# Nanobody variants against a DUF86 domain-containing protein

The target was a DUF86 domain-containing protein from Clostridiaceae: MNQNENIEILSEAVGYCEKLYSGMNKMVINISERNLIDIETYFKNILEGFNWVLEVSVYASRIIGEKLDLKQIQEKIQKYIDGYNNLDLLYVADVVEFELMPQVEIFYDIINRTLSNI

The starting nanobody, numbered sequentially along its chain: EVQLVESGGGVVQPGGSLRLSCAASGFTLSRHIMYWYRQAAGIERELIAAIFPRGPTNYVDSVKGRFTISRDNSENTMYLQMNSLRAEDTGLYYCARLLIESNLGKAIVYFIWGQGTLVTVSS

Every structure and outcome here was predicted, and none came from a binding measurement.

## 1. A50K

Let us begin in the binder's CDR2 loop with A50K, which scored far below the starting design, our first incumbent. Ala50 had rested against the target's Tyr59, and with lysine the nanobody could not be placed reliably. A long, charged side chain probably did not fit where a methyl group had met the ring.

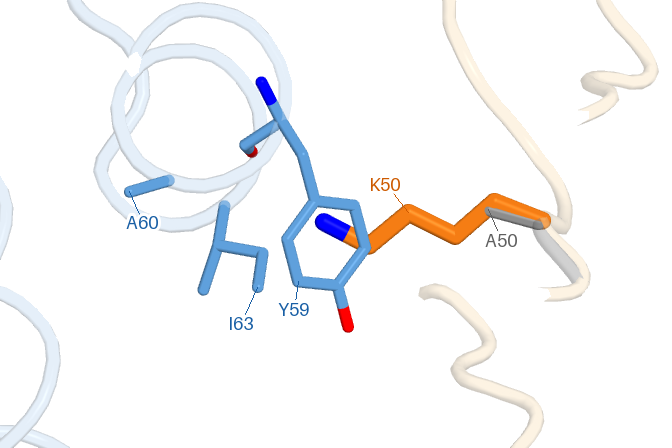
A50K overlaid on the incumbent's pose, with the old side chain gray, the new one orange, and target Tyr59, Ala60 and Ile63 blue. In every panel, a dashed line is a polar contact in that particular model; a bond that most other predictions lack is treated as absent in the text.

## 2. F52Y

With F52Y, also in CDR2, the modelled interface deteriorated sharply. Phe52 had lain against the target's Ile9 and Tyr59, whereas the tyrosine design had no dependable pose. The only addition was a hydroxyl, so we might infer little tolerance for extra length or polarity here.

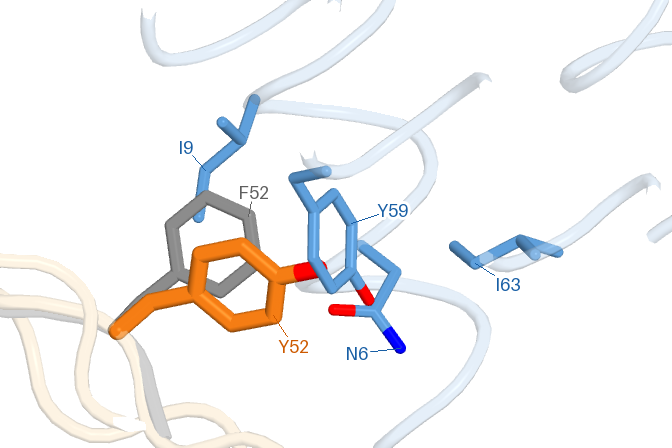
F52Y superimposed on the incumbent's pose, near target Asn6, Ile9, Tyr59 and Ile63.

## 3. F52Y/N58I

The CDR2 pair F52Y/N58I scored far below the incumbent. Both original residues had touched the target's Tyr59, and again no convincing complex emerged. Isoleucine did not rescue the tyrosine, though its own effect remained unknown.

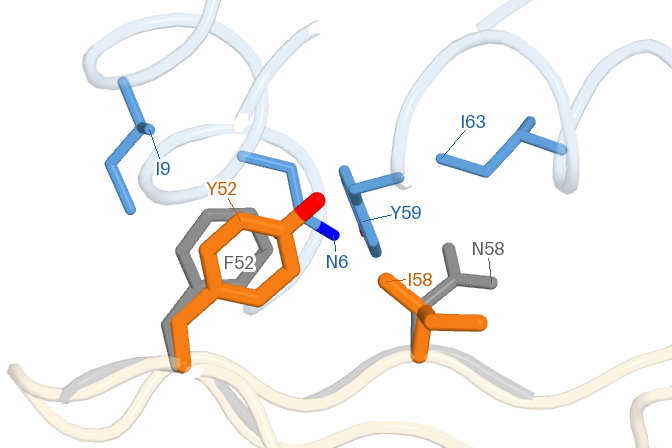
F52Y/N58I laid onto the incumbent's pose, with target Asn6, Ile9, Tyr59 and Ile63.

## 4. G105F

Now to CDR3, where G105F scored below the incumbent. Phenylalanine kept the backbone hydrogen bond that glycine had made to the target's Gln78, and the binder's Leu104 gained one to the target's Asn85. Those contacts did not explain the decline; perhaps the loop favored glycine's flexibility.

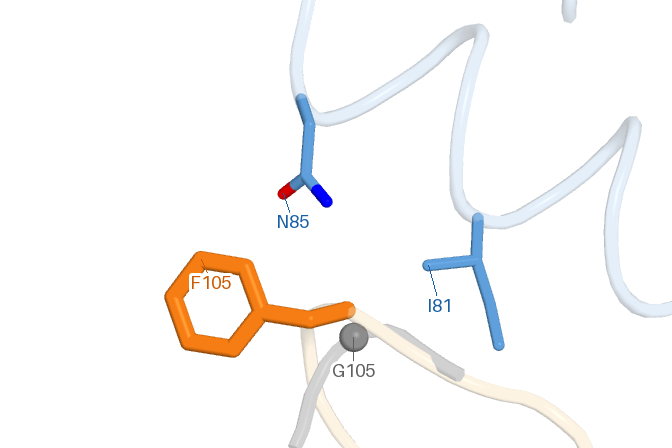
G105F beside target Ile81 and Asn85.

## 5. R54H/S102Y

Under R54H/S102Y, the modelled interface deteriorated. In CDR3, Ser102 had touched the target's Leu47, and tyrosine reached Ile77 and Ile81 as well. In CDR2, however, Arg54's salt bridge to the target's Glu12 disappeared, and the shorter, mostly neutral histidine found no lasting partner. Losing the charge pair may have outweighed the added packing.

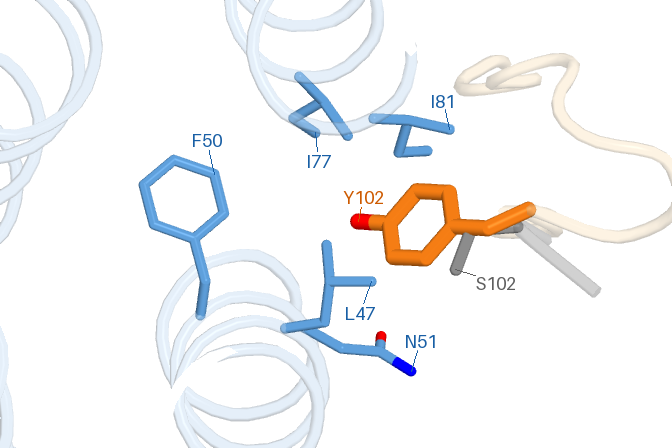
S102Y among target Leu47, Phe50, Asn51, Ile77 and Ile81.

## 6. R54I/L98I

Next came R54I/L98I, which scored far below the incumbent. Arg54 had paired with the target's Glu12, while Leu98 in CDR3 had leaned on its Val58. The new pose was too uncertain to read, so the lost charge, the altered branching at position 98, or both could have been responsible.

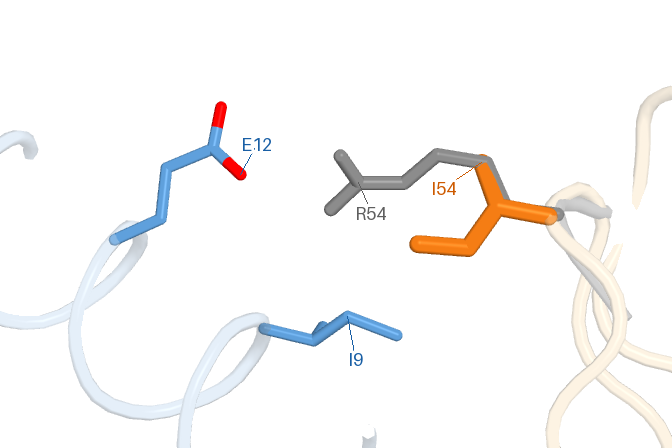
R54I overlaid on the incumbent's pose, near target Ile9 and Glu12.

## 7. L98N/G105N

L98N/G105N put two asparagines into CDR3, and the modelled interface deteriorated severely. Leu98 had met the target's Val58 and Gly105 had bonded to its Gln78, but this design found no trustworthy placement. A polar amide plausibly suited Val58 poorly, although losing the glycine may also have mattered.

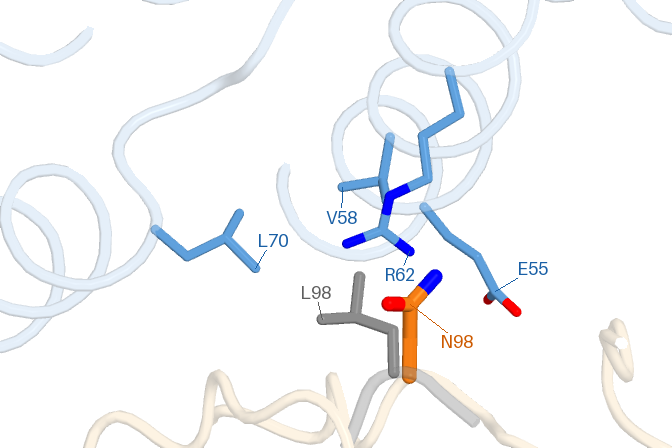
L98N with target Glu55, Val58, Arg62 and Leu70.

## 8. F52V

Back in CDR2, F52V scored above the starting design and became the incumbent. Valine kept phenylalanine's contact with the target's Tyr59 but lost Ile9. The binder's Pro56 also left Ile9, and its Thr57 lost a backbone hydrogen bond to the target's Asn6. Such losses hardly explained a gain, but recall the tyrosine: together, the results suggested a tight site better suited to a compact hydrophobic residue.

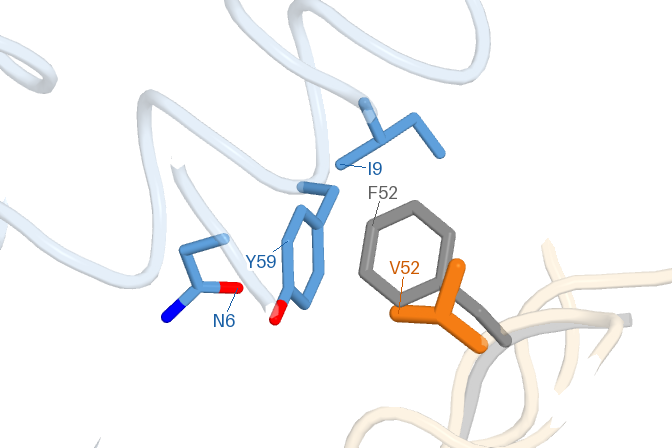
F52V beside target Asn6, Ile9 and Tyr59.

## 9. L98Y/S102G

Built on that design, L98Y/S102G scored far below it. Leu98 had contacted the target's Val58, and Ser102 had touched its Leu47 and hydrogen-bonded to its Asn51. With no reliable new pose, we can only suspect that tyrosine was too bulky, or that removing serine's side chain loosened CDR3.

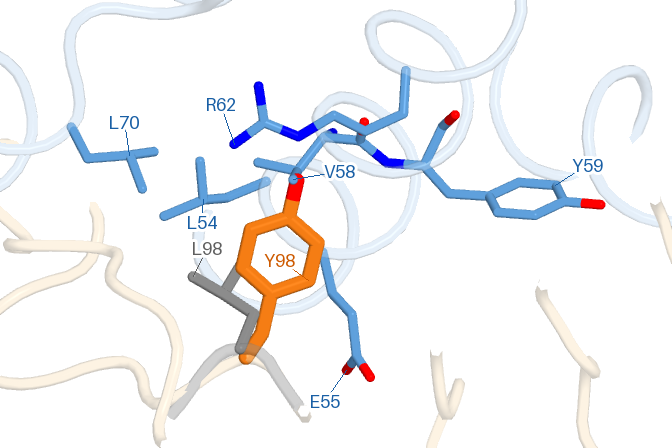
L98Y laid onto the incumbent's pose, amid target Leu54, Glu55, Val58, Tyr59, Arg62 and Leu70.

## 10. H32R/L104G/V109I

With H32R/L104G/V109I, the modelled interface improved, and all three replacements were carried forward. In CDR1, His32 had only grazed the target's Glu55, whereas the longer, positively charged arginine formed a salt bridge with it. In CDR3, neither leucine nor glycine at position 104 held a steady contact. Ile109 kept valine's packing against the target's Leu54, Leu70 and Gln74 and its backbone bond to Gln74, while adding Ile73. The salt bridge was an attractive explanation, but no design isolated it.

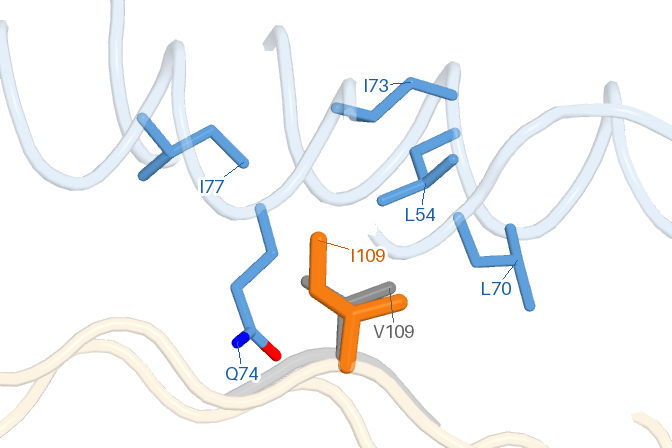
V109I among target Leu54, Leu70, Ile73, Gln74 and Ile77.

## 11. L98E

The single CDR3 replacement L98E scored far below the new incumbent. Like leucine, glutamate touched the target's Val58, and it added a salt bridge to Arg62. The binder's Tyr35 also reached Arg62, and its Arg54 regained the bridge to the target's Glu12. Yet the binder's Phe111 came away from the target's Val58 and Leu70. Putting a charge into this hydrophobic patch probably cost more than the salt bridges returned.

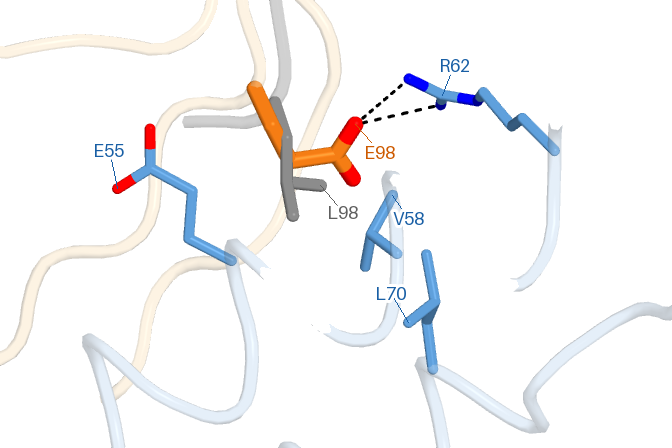
L98E near target Glu55, Val58, Arg62 and Leu70.

## 12. P56G

P56G, in CDR2, improved the modelled interface and gave us the next incumbent. Proline had pressed against the target's Glu5, while glycine merely brushed Asn2, Glu5 and Asn6. But consider the other binder residues: Thr57 recovered its backbone bond to Asn6, Arg54 gained a salt bridge to the target's Glu8, and Tyr35 hydrogen-bonded to the backbone of the target's Tyr59. Removing the rigid ring may have let the loop settle against the helix.

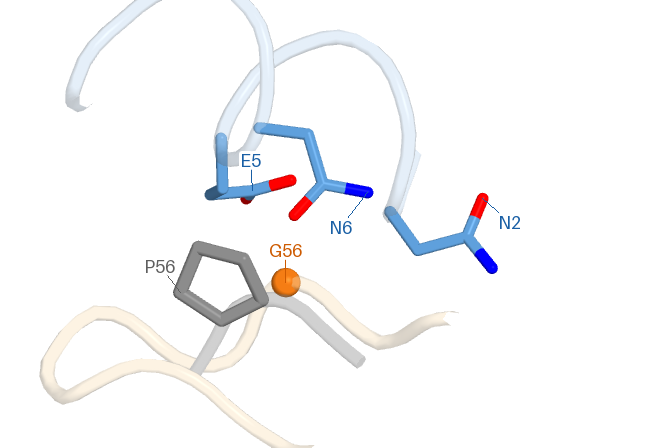
P56G beside target Asn2, Glu5 and Asn6.

## 13. V52F/A107V

After V52F/A107V, the modelled interface deteriorated greatly. Val52 by now touched the target's Ile9 as well as Tyr59, so phenylalanine added no partner. In CDR3, Val107 kept alanine's contacts with the target's Ile77 and Gln78, adding packing and a backbone bond to Gln74. Other hydrogen bonds appeared in CDR2, but Tyr35 and Thr57 lost theirs, and the binder's framework Leu47 left the target's Arg62. Crowding at position 52 would fit the earlier designs, though Val107 could have shared the blame.

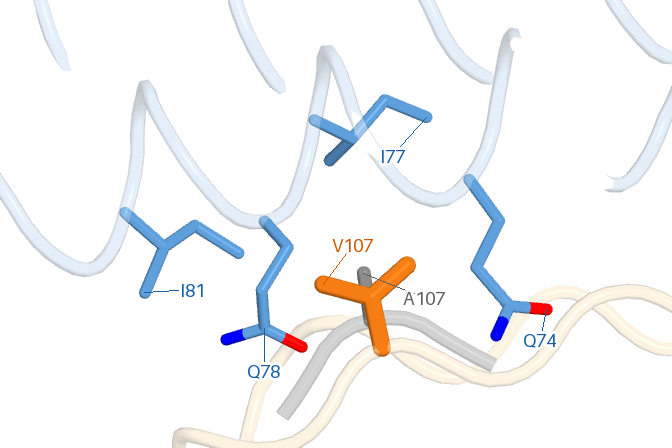
A107V with target Gln74, Ile77, Gln78 and Ile81.

## 14. G56F

The design carrying G56F scored below the incumbent. Where glycine had made only glancing contact, the ring lay against the target's Glu5 and Ile9, but the binder's Thr57 lost its backbone bond to the target's Asn6. Alongside Val52, both proline and phenylalanine seemed to hinder that neighboring bond.

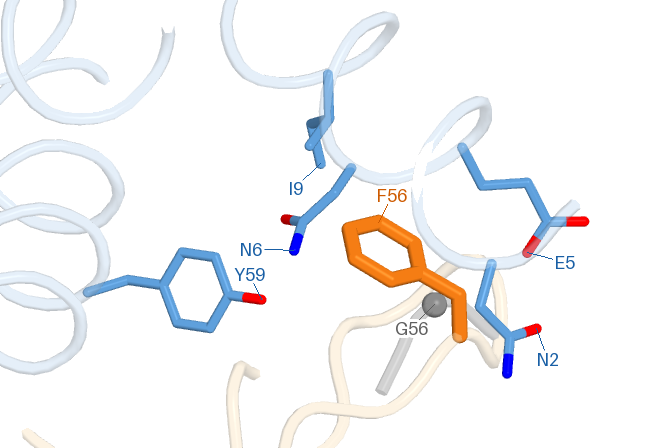
G56F near target Asn2, Glu5, Asn6, Ile9 and Tyr59.

## 15. I109V/F111D

The CDR3 pair I109V/F111D scored above the incumbent and took its place. Returning to Val109 gave up the target's Ile73 while preserving that position's other contacts. Phe111 had covered the target's Val58, Arg62 and Leu70; aspartate instead made a salt bridge with Arg62, and the binder's Tyr35 lost its bond to the target's Tyr59 backbone. The charge pair plausibly drove the gain, although neither replacement was tested alone.

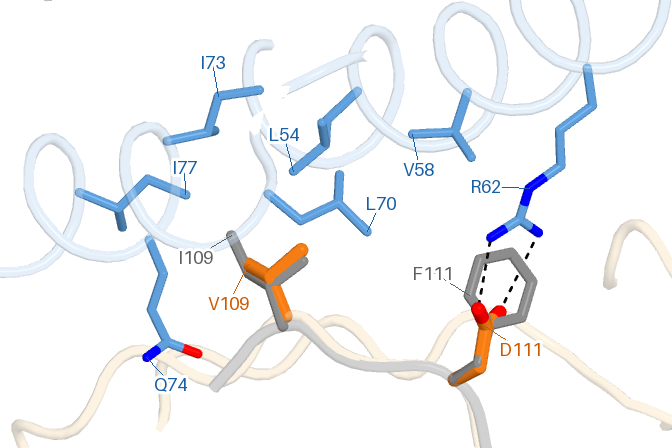
I109V/F111D among target Leu54, Val58, Arg62, Leu70, Ile73 and Gln74.

## 16. I100N/V109F

With I100N/V109F, both in CDR3, the modelled interface deteriorated steeply. Ile100 had nestled against the target's Asn51, Leu54 and Glu55, whereas asparagine offered only a hydrogen bond to the Asn51 backbone. Phe109 reached the target's Ile77 but lost Leu70 and the backbone bond to Gln74. The binder's Ala107 picked up a bond to Gln74, while its Arg54 lost the target's Glu12. Lost hydrophobic packing and an oversized ring may both have contributed.

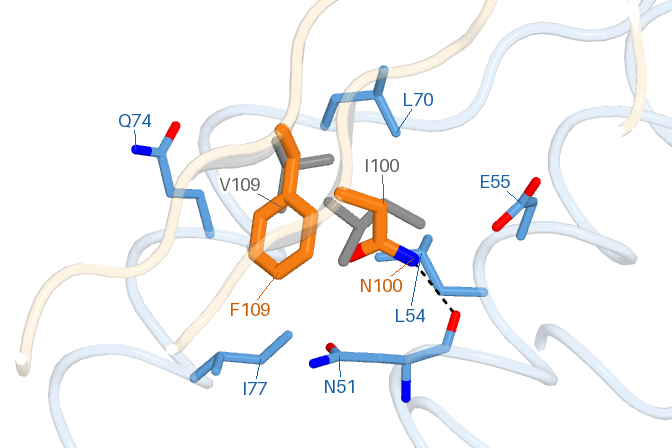
I100N/V109F with target Asn51, Leu54, Glu55, Leu70, Gln74 and Ile77.

## What the predictions favored

The best overall was design 15, which carried H32R/F52V/P56G/L104G/F111D and scored far above the start: EVQLVESGGGVVQPGGSLRLSCAASGFTLSRRIMYWYRQAAGIERELIAAIVPRGGTNYVDSVKGRFTISRDNSENTMYLQMNSLRAEDTGLYYCARLLIESNGGKAIVYDIWGQGTLVTVSS

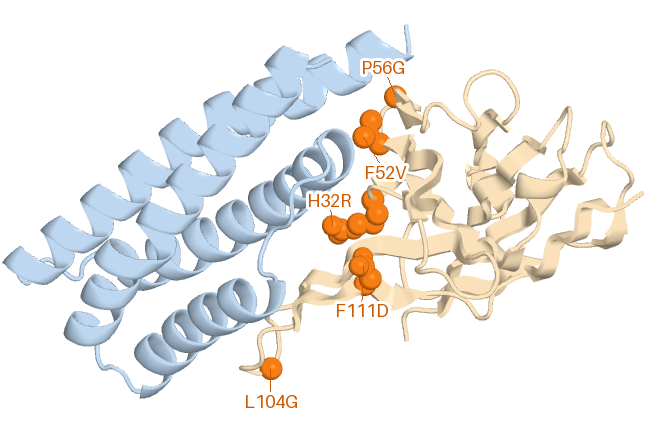
The whole final complex, with the target pale blue, the binder pale orange, and side chains differing from the start as orange spheres.

So what did this helical target want? The predictions favored a core of mostly modest hydrophobic side chains. The binder's Ile33, Ala50 and Val52, together with Tyr35, gathered around the target's Tyr59, while the binder's Leu98, Ile100 and Val109 covered the patch formed by Leu54, Val58 and Leu70. Backbone hydrogen bonds tied the binder's Thr57, Gly105, Ala107 and Val109 to the target's Asn6, Gln78 and Gln74, and glycine was preferred at binder positions 56 and 105.

Around that core, the favored design matched charges: binder Arg32 with target Glu55, Arg54 with Glu8 and Glu12, and Asp111 with Arg62, although none was tested in isolation. The things to avoid were lysine at binder position 50, aromatic rings at 52, 56 or 105, and glutamate at 98, where every design that gave up leucine scored far below its incumbent. Extra contacts alone did not ensure stronger predicted binding.